# Varying an antibody Fv against electron transfer flavoprotein regulatory factor 1

The target was electron transfer flavoprotein regulatory factor 1: MANSLRGEVLNLYKNLLYLGREYPKGADYFRSRLKAAFLKNKDVKDPEKIKQLIARGEFVIKELEALYFLRKYRAMKQRYY

The starting Fv, numbered sequentially along its heavy (H:) and light (L:) chains, was: VH: QVQLQESGPGLVKPSETLSLTCTVSGFSIDDDFLHWVRQAPGKGLEWLGVIFLGGFPLYNTPFTSRLTISVDTSKNQFSLKLSSVTAADTAVYYCARQFDADPLHWGQGTLVTVSS VL: EIVLTQSPDFQSVTPKEKVTITCRASQSVITRLHWYQQKPDQSPKLLIKHATTLQSGIPSRFSGSGSGTDFTLTINSLEAEDAATYYCQQEYNSPLTFGQGTKLEIK

Predicted complex (target, then binder):
Amino acid sequence: MANSLRGEVLNLYKNLLYLGREYPKGADYFRSRLKAAFLKNKDVKDPEKIKQLIARGEFVIKELEALYFLRKYRAMKQRYY
Amino acid sequence: QVQLQESGPGLVKPSETLSLTCTVSGFSIDDDFLHWVRQAPGKGLEWLGVIFLGGFPLYNTPFTSRLTISVDTSKNQFSLKLSSVTAADTAVYYCARQFDADPLHWGQGTLVTVSS
Amino acid sequence: EIVLTQSPDFQSVTPKEKVTITCRASQSVITRLHWYQQKPDQSPKLLIKHATTLQSGIPSRFSGSGSGTDFTLTINSLEAEDAATYYCQQEYNSPLTFGQGTKLEIK
């Protein structure tokens, strides 16, 4: 149990780090806050609570993807006006 | 100036425990992903596992029962123990560091031979 | 587990020629794929990160392309020192996996 959920947690953490590289306030800012959030929850052992935290992280991924898409769209639109 | 150096015995007897230490410099291991990868002679690369955020190990499935990765932050070292070794565990063992979402930064590797 | 299949396994090449090595992933890794060069008795050396980004200090004759499941490493004008084994590696999902390797030799 712990090893398979830990794999999902690792994948989520790495995906968030990867997406955070272009965060508007900077990659260092994003990484620091992400690390703090993960360490705050480091002692959570209940698999159902871990799954809930993973789902919240996956929602953040979707929000970042949407944010970056809008920034690219606005940049392209600006260049053609 | 990030450096990783593997150390440990080059010869291990079958059924015993293979034990290696990676000594790192140029960074604090609390903030990083710390990996072990091995390569059997003439073969490809095989990921063994990682320890991240200073205390959370994840092992590749075939090794979950035999492998332990641990960290000693006071010495800036992390280690590998692989129990019940056989000749199939003969390989060059690499430690590696991963910062953020960057690719692996590799140590030089150390050959461990499992033989009677 | 994401399987990476490289092609070809082996290639003997004349200097100055263009070399193309492919890596196919069993499922999408988006751009989370890296290329390494390994010479005998050495650790892998990073060439290309995140599918297309040339690592600092690597000659510009090396380039990477692709996303999703199909990736290519290109050496545009092969040099003698490029004789080595080349590996792709994905970092999208644990476990981390490597291609089986492509050995390049110089004719």

Every structure and outcome here was predicted, and none was measured.

## Step 1: L:Ser94 to Thr

Against the parent, meaning the best design so far, L:Ser94 to Thr in CDR-L3 was predicted to leave binding about the same. Threonine kept serine's hydrogen bonds to target Asn11 and added packing on Leu10 (target residues carry no prefix). The replacement was not kept.

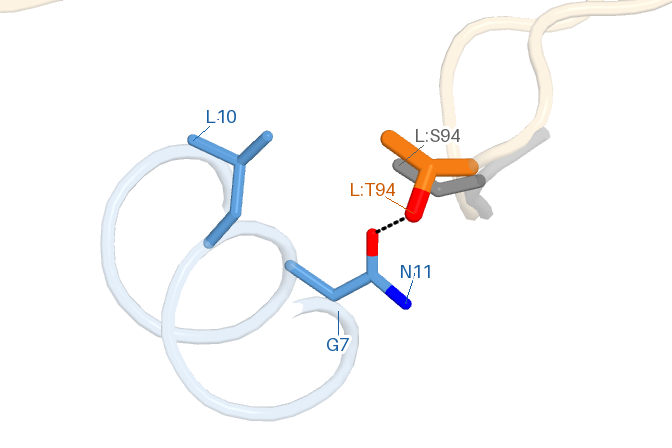
L:Ser94 to Thr, with the old side chain gray, the new one orange, and target Gly7, Leu10 and Asn11 blue. Here and below, any dashes link polar atoms that lie close in one sampled model; the text counts only contacts that most of the models share.

## Step 2: H:Phe99 to Val

H:Phe99 to Val in CDR-H3 appeared to have little effect on predicted binding. The ring had rested against Arg31, whereas the smaller valine made no lasting contact, suggesting that this packing was dispensable. The parent stayed.

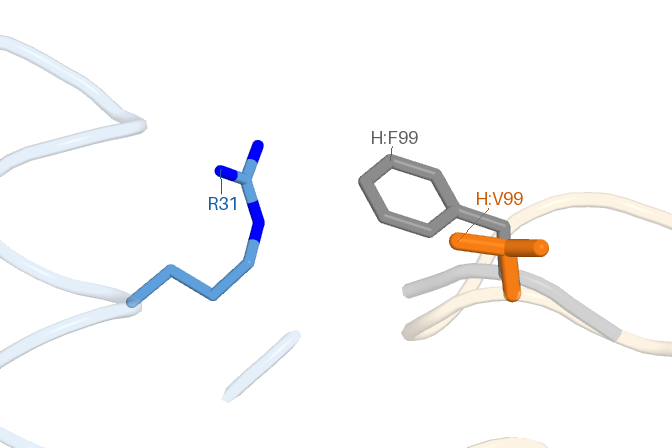
H:Phe99 to Val beside target Arg31.

## Step 3: H:Phe33 to Tyr and H:Asp100 to Asn

With H:Phe33 to Tyr in CDR-H1 and H:Asp100 to Asn in CDR-H3, predicted affinity fell sharply. The phenylalanine had nestled among Leu10, Tyr13, Lys14 and Leu17, and the aspartate against Arg31. The variant could not be placed reliably and was dropped. Burying a hydroxyl in that largely nonpolar patch may have been costly, but neither replacement was tested alone.

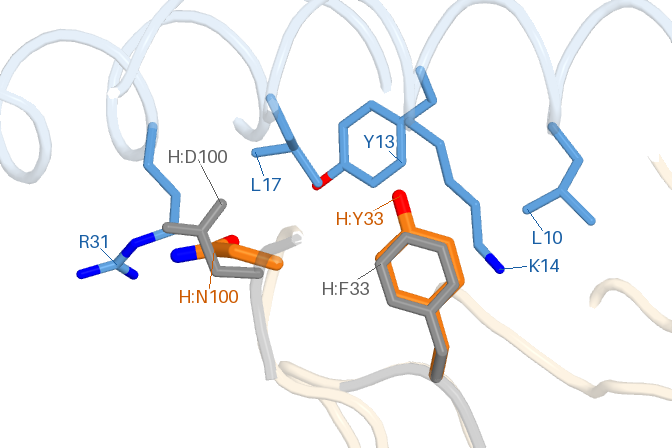
H:Phe33 to Tyr and H:Asp100 to Asn laid onto the parent's pose, with target Leu10, Tyr13, Lys14, Leu17 and Arg31.

## Step 4: H:Asp100 to Glu

Following H:Asp100 to Glu, the Fv was expected to bind about as tightly as the parent. The longer acid reached Leu17 and formed salt bridges with Arg21 and Arg31. However, H:Ala101 lost Leu17, and L:His50 lost Tyr18 and Arg21. Gains and losses may have cancelled, and aspartate stayed.

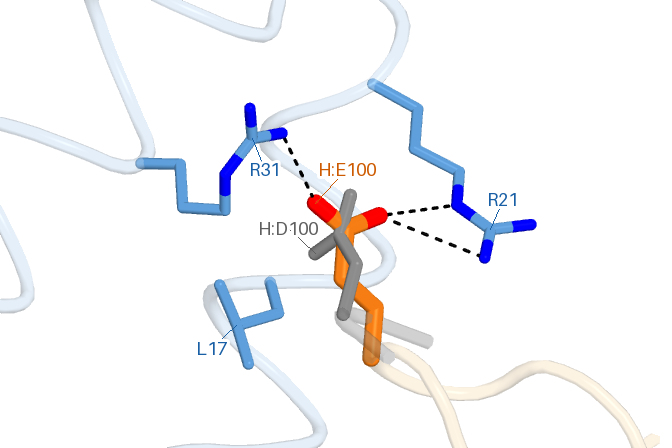
H:Asp100 to Glu with target Leu17, Arg21 and Arg31.

## Step 5: H:Asp100 to Trp and L:Glu91 to Tyr

The computed change in binding for H:Asp100 to Trp with L:Glu91 to Tyr in CDR-L3 was a large decrease. The aspartate had touched Arg31, and the glutamate had formed a salt bridge with Lys14. No dependable complex emerged, and the pair was discarded. Either bulky ring could have crowded the interface.

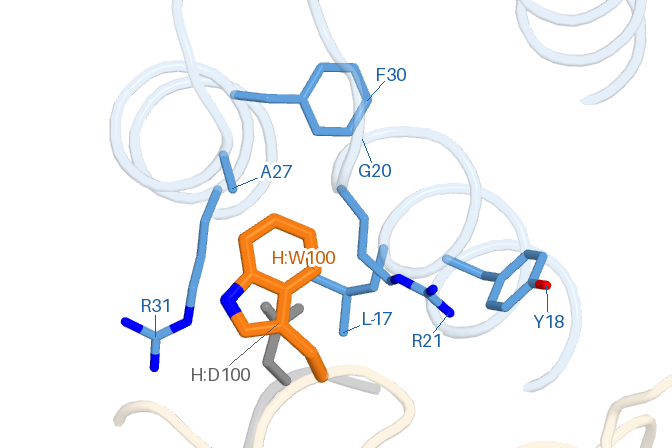
H:Asp100 to Trp amid target residues including Leu17, Arg21, Phe30 and Arg31.

## Step 6: H:Gln98 to Trp

Against the parent, H:Gln98 to Trp in CDR-H3 was predicted to make a far poorer binder. Glutamine had hydrogen-bonded to Lys14, while the variant found no convincing position on the target. An indole lacks glutamine's acceptor oxygen and may also have been too large here. Glutamine was retained.

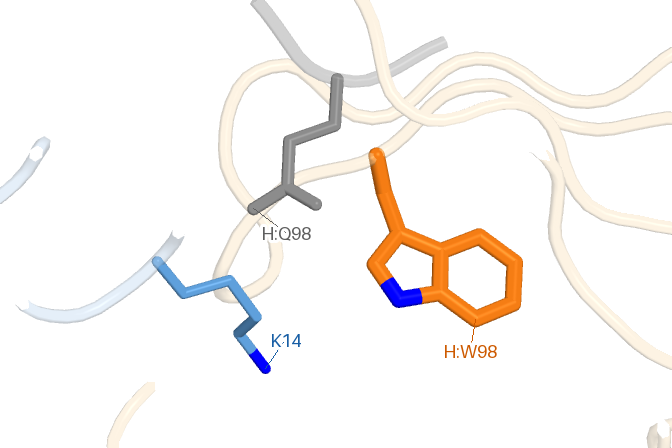
H:Gln98 to Trp beside target Lys14.

## Step 7: L:Arg32 to Phe

L:Arg32 to Phe in CDR-L1 appeared to make little difference to modelled binding. Phenylalanine preserved the packing on Tyr18 but could not supply arginine's hydrogen bond to Asn15, and neighbouring L:Thr31 lost its bond to Tyr18. A new salt bridge from H:Asp102 to Arg21 may have compensated. The parent stood.

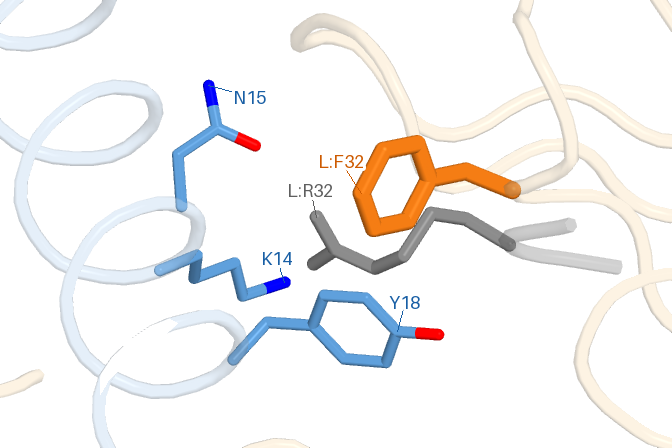
L:Arg32 to Phe with target Lys14, Asn15 and Tyr18.

## Step 8: L:Ile30 to Met

For L:Ile30 to Met in CDR-L1, predicted affinity was essentially flat. Isoleucine had only grazed Tyr18, and methionine found no stable partner, as might be expected at the rim of an interface. It was not adopted.

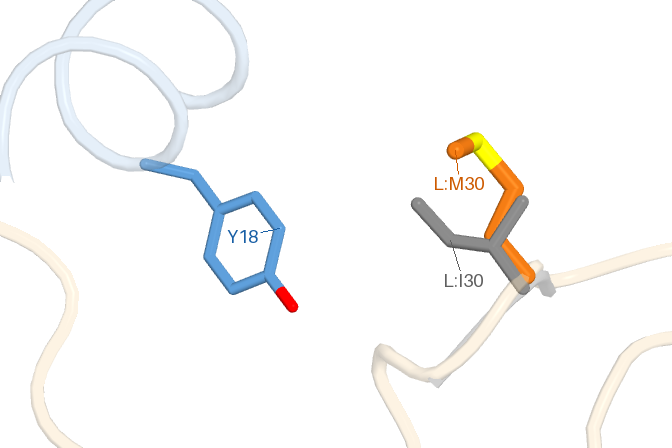
L:Ile30 to Met near target Tyr18.

## Step 9: H:Asp30 to Tyr and H:Phe56 to Gln

After H:Asp30 to Tyr in CDR-H1 and H:Phe56 to Gln in CDR-H2, the Fv was expected to bind much like the parent. Neither H:Asp30 nor its replacement engaged the target steadily. H:Gln56 lay against Arg6, whereas the ring had met Lys42, so an aromatic seemed optional there. Neither replacement was carried forward.

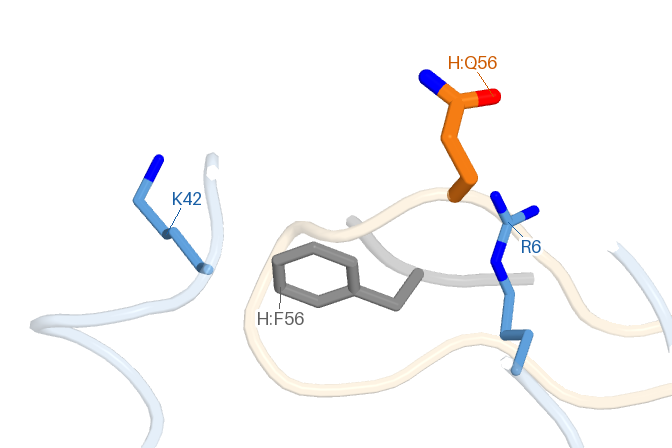
H:Phe56 to Gln with target Arg6 and Lys42.

## Step 10: H:Ala101 to Leu

The computed effect of H:Ala101 to Leu in CDR-H3 was an increase in binding. Alanine had touched Leu17 and Tyr18; leucine held both and also reached Lys14. Its larger nonpolar side chain probably filled spare room along this helix face. Other contacts shifted too, with H:Leu53 trading Leu39 for Lys35 and framework H:Thr64 meeting Asn3. This variant became the parent.

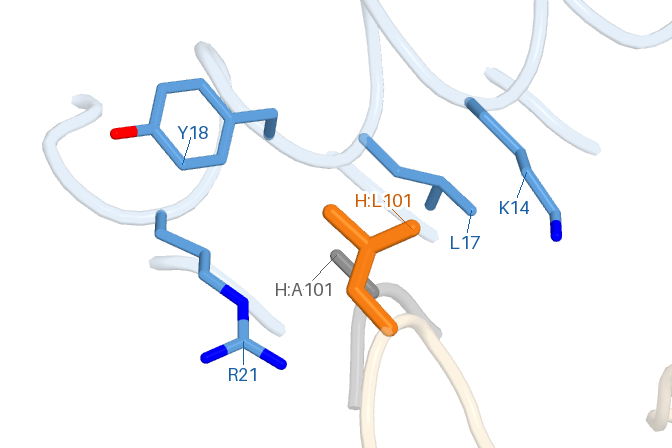
H:Ala101 to Leu with target Lys14, Leu17, Tyr18 and Arg21.

## Step 11: H:Leu58 to Tyr

Against the new parent, H:Leu58 to Tyr in CDR-H2 was predicted to make a better binder. Both side chains lay across Asn3, Arg6, Gly7 and Leu10, but now H:Pro57 also packed against Arg6, and H:Tyr59 against Asn3. Glycine leaves a shallow hollow on a helix, which a broad ring may have covered more fully. Tyrosine was carried forward.

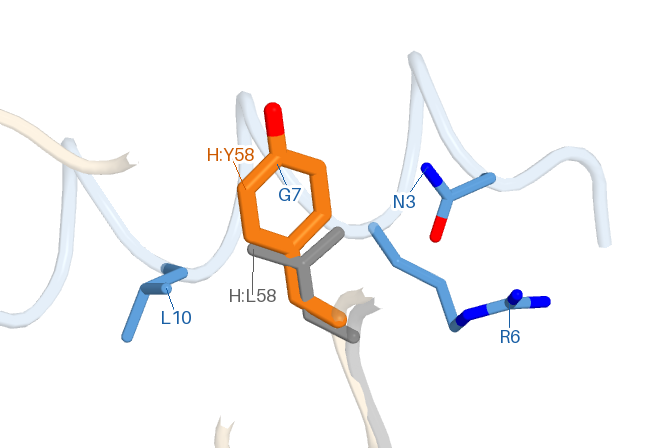
H:Leu58 to Tyr with target Asn3, Arg6, Gly7 and Leu10.

## Step 12: H:Pro57 to Ser and H:Tyr58 to Leu

H:Pro57 to Ser with H:Tyr58 to Leu appeared to impair predicted binding. Serine kept the backbone hydrogen bond to Arg6 but lost proline's packing there, and leucine lost Asn3. Undoing the previous step could account for the decline, leaving serine's own effect unknown. Both were set aside.

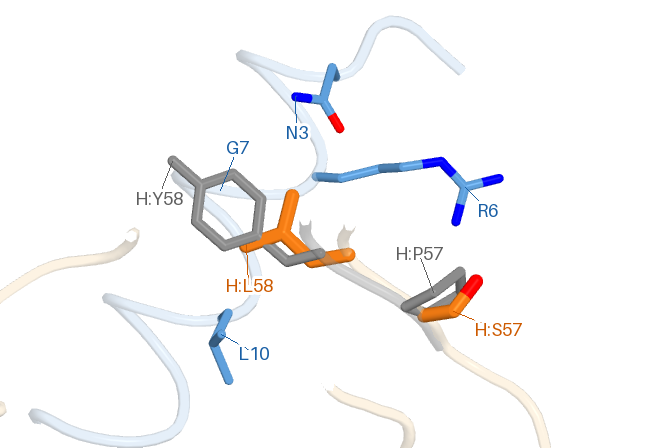
H:Pro57 to Ser and H:Tyr58 to Leu with target Asn3, Arg6, Gly7 and Leu10.

## Step 13: L:Glu91 to Asp

With L:Glu91 to Asp, predicted affinity stayed about level. The shorter acid kept a backbone hydrogen bond to Lys14 but gave up the salt bridge. Losing that bridge alone was therefore an unlikely explanation for step 5. Glutamate remained.

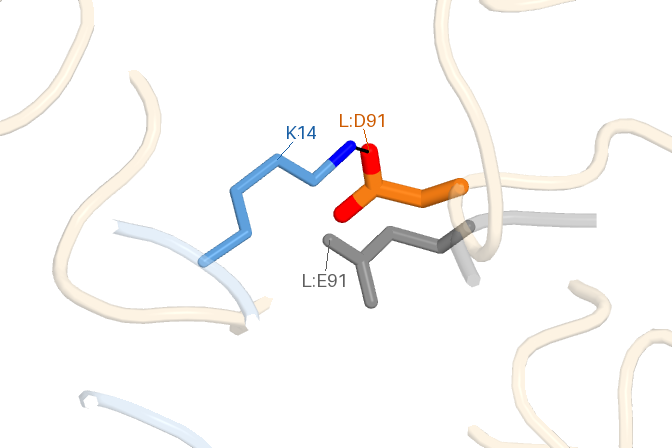
L:Glu91 to Asp beside target Lys14.

## Step 14: L:Leu96 to Ile

Following L:Leu96 to Ile in CDR-L3, binding was expected to roughly match the parent's. These similarly sized nonpolar residues both merely brushed Lys14, and leucine was left in place.

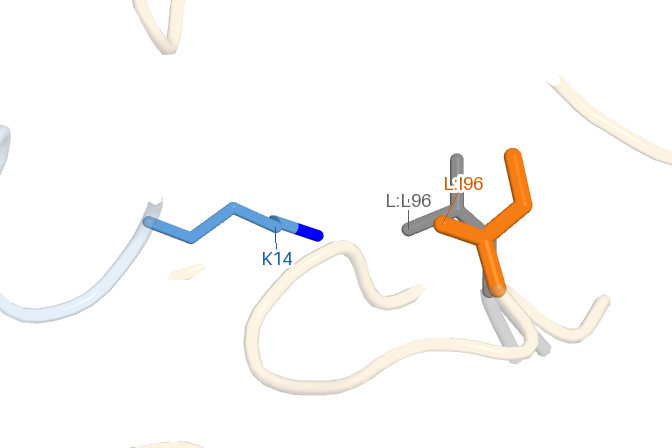
L:Leu96 to Ile near target Lys14.

## Step 15: H:Asp32 to Ile

The computed change in binding for H:Asp32 to Ile in CDR-H1 was negligible. Neither residue held a persistent contact with the target, which probably explained the tolerance for such different chemistry. The parent was unchanged.

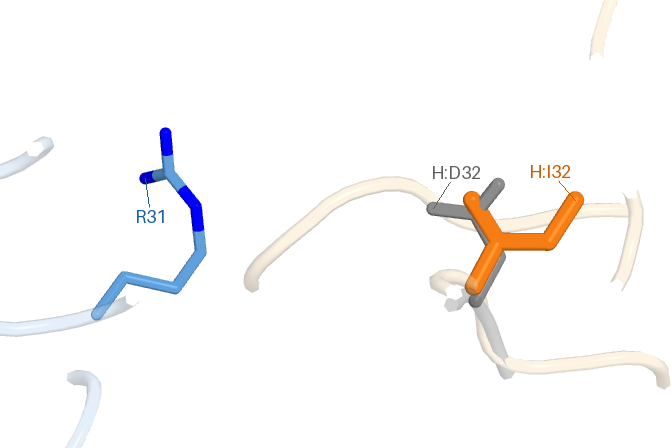
H:Asp32 to Ile with target Arg31.

## Step 16: H:Asp100 to Gln and L:Arg32 to Thr

Against the parent, H:Asp100 to Gln with L:Arg32 to Thr was predicted to give a better binder. Aspartate had only skimmed Leu17 and Arg31, whereas glutamine packed against Arg31 and hydrogen-bonded to it. Threonine gave up the Tyr18 contact but removed a positive charge near Lys14. Elsewhere, H:Val50 gained Leu10, H:Phe52 gained Val9 and H:Phe56 gained Phe38.

Longer reach and reduced repulsion may both have helped, although H:Glu100 had also added reach, and L:Phe32 had also removed the charge, without benefit to the starting design. Neither replacement could be credited alone, and both passed into the parent.

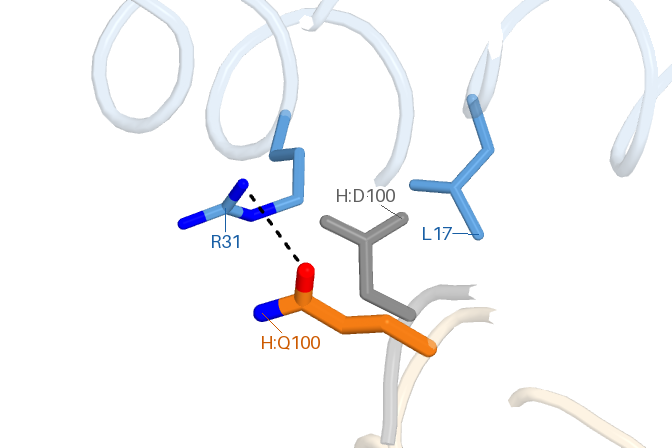
H:Asp100 to Gln with target Leu17 and Arg31.

## Step 17: H:Phe33 to His

H:Phe33 to His appeared to weaken modelled binding severely. Phenylalanine had covered Leu10, Tyr13, Lys14 and Leu17, while the smaller, more polar histidine yielded no trustworthy complex and was rejected. Together with step 3, this suggested that the patch favored a fully nonpolar ring.

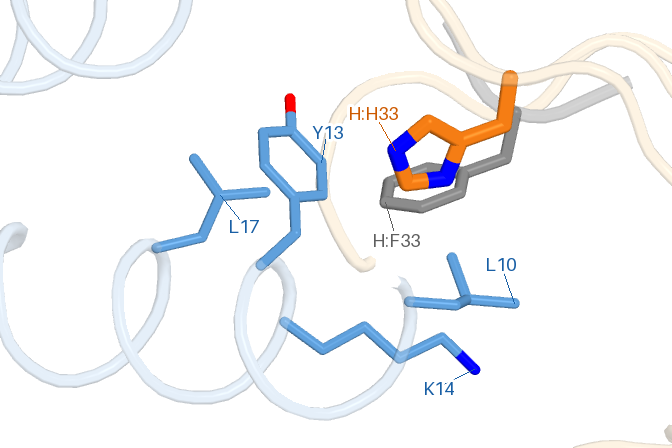
H:Phe33 to His with target Leu10, Tyr13, Lys14 and Leu17.

## Step 18: H:Tyr59 to Asp and L:Ser94 to Tyr

With H:Tyr59 to Asp in CDR-H2 and L:Ser94 to Tyr, predicted affinity went down. Aspartate preserved the backbone hydrogen bond to Asn3. The new tyrosine pressed against Leu10, Asn11 and Lys14, which serine had scarcely reached, but H:Phe33 and H:Val50 lost Leu10. The ring may have displaced more useful packing, though the aspartate could also have contributed. The pair was not kept.

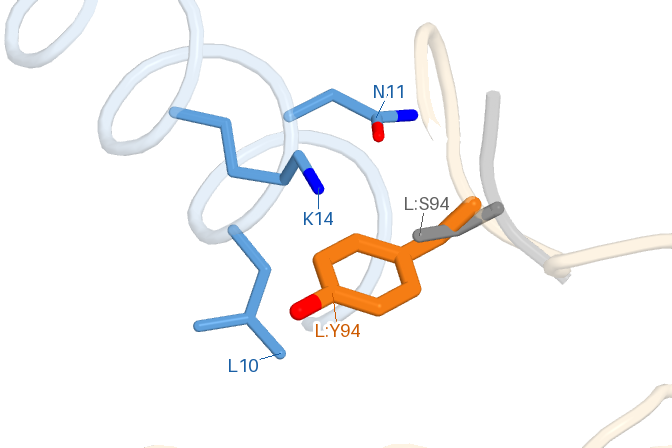
L:Ser94 to Tyr with target Leu10, Asn11 and Lys14.

## The resulting design

The best design came from step 16 and was predicted to bind far better than the start. It carried H:Leu58 to Tyr, H:Asp100 to Gln, H:Ala101 to Leu and L:Arg32 to Thr: VH: QVQLQESGPGLVKPSETLSLTCTVSGFSIDDDFLHWVRQAPGKGLEWLGVIFLGGFPYYNTPFTSRLTISVDTSKNQFSLKLSSVTAADTAVYYCARQFQLDPLHWGQGTLVTVSS VL: EIVLTQSPDFQSVTPKEKVTITCRASQSVITTLHWYQQKPDQSPKLLIKHATTLQSGIPSRFSGSGSGTDFTLTINSLEAEDAATYYCQQEYNSPLTFGQGTKLEIK

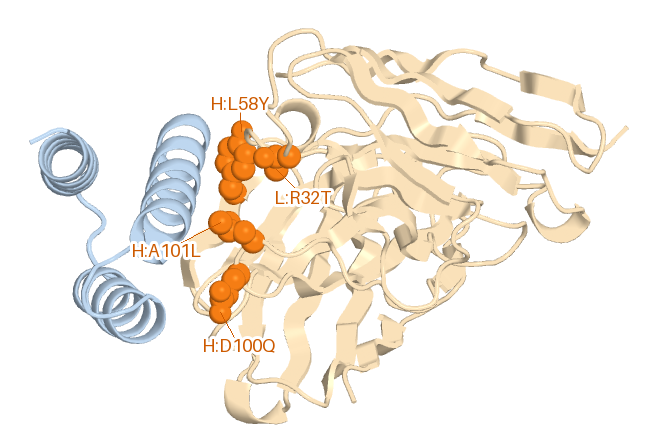
The final complex, with the target pale blue, the binder pale orange and side chains that differ from the start as orange spheres.

## What this target wanted from a binder

The heavy chain carried the final, confidently modelled interface, and the predictions favored close packing along the target's helical face from Asn3 to Tyr18. That meant a nonpolar ring at H:Phe33, a broad aromatic at H:Tyr58 over Gly7, and an aliphatic side chain larger than alanine at H:Leu101. H:Val50, H:Phe52, H:Leu53 and H:Phe56 extended the packing from Val9 and Leu10 to Phe38.

Among polar contacts, H:Asp31 paired with Lys35, though it was never varied. The predictions also favored a long neutral amide at H:Gln100 against Arg31, in combination with a small, uncharged L:Thr32.

They argued against a polar ring in place of H:Phe33 and tryptophan in place of H:Gln98. Less certainly, because the evidence came from paired replacements, they disfavored bulky aromatics at H:100, L:91 and L:94. Replacements that barely reached the target brought no predicted gain on their own, and extra salt bridges did not guarantee one.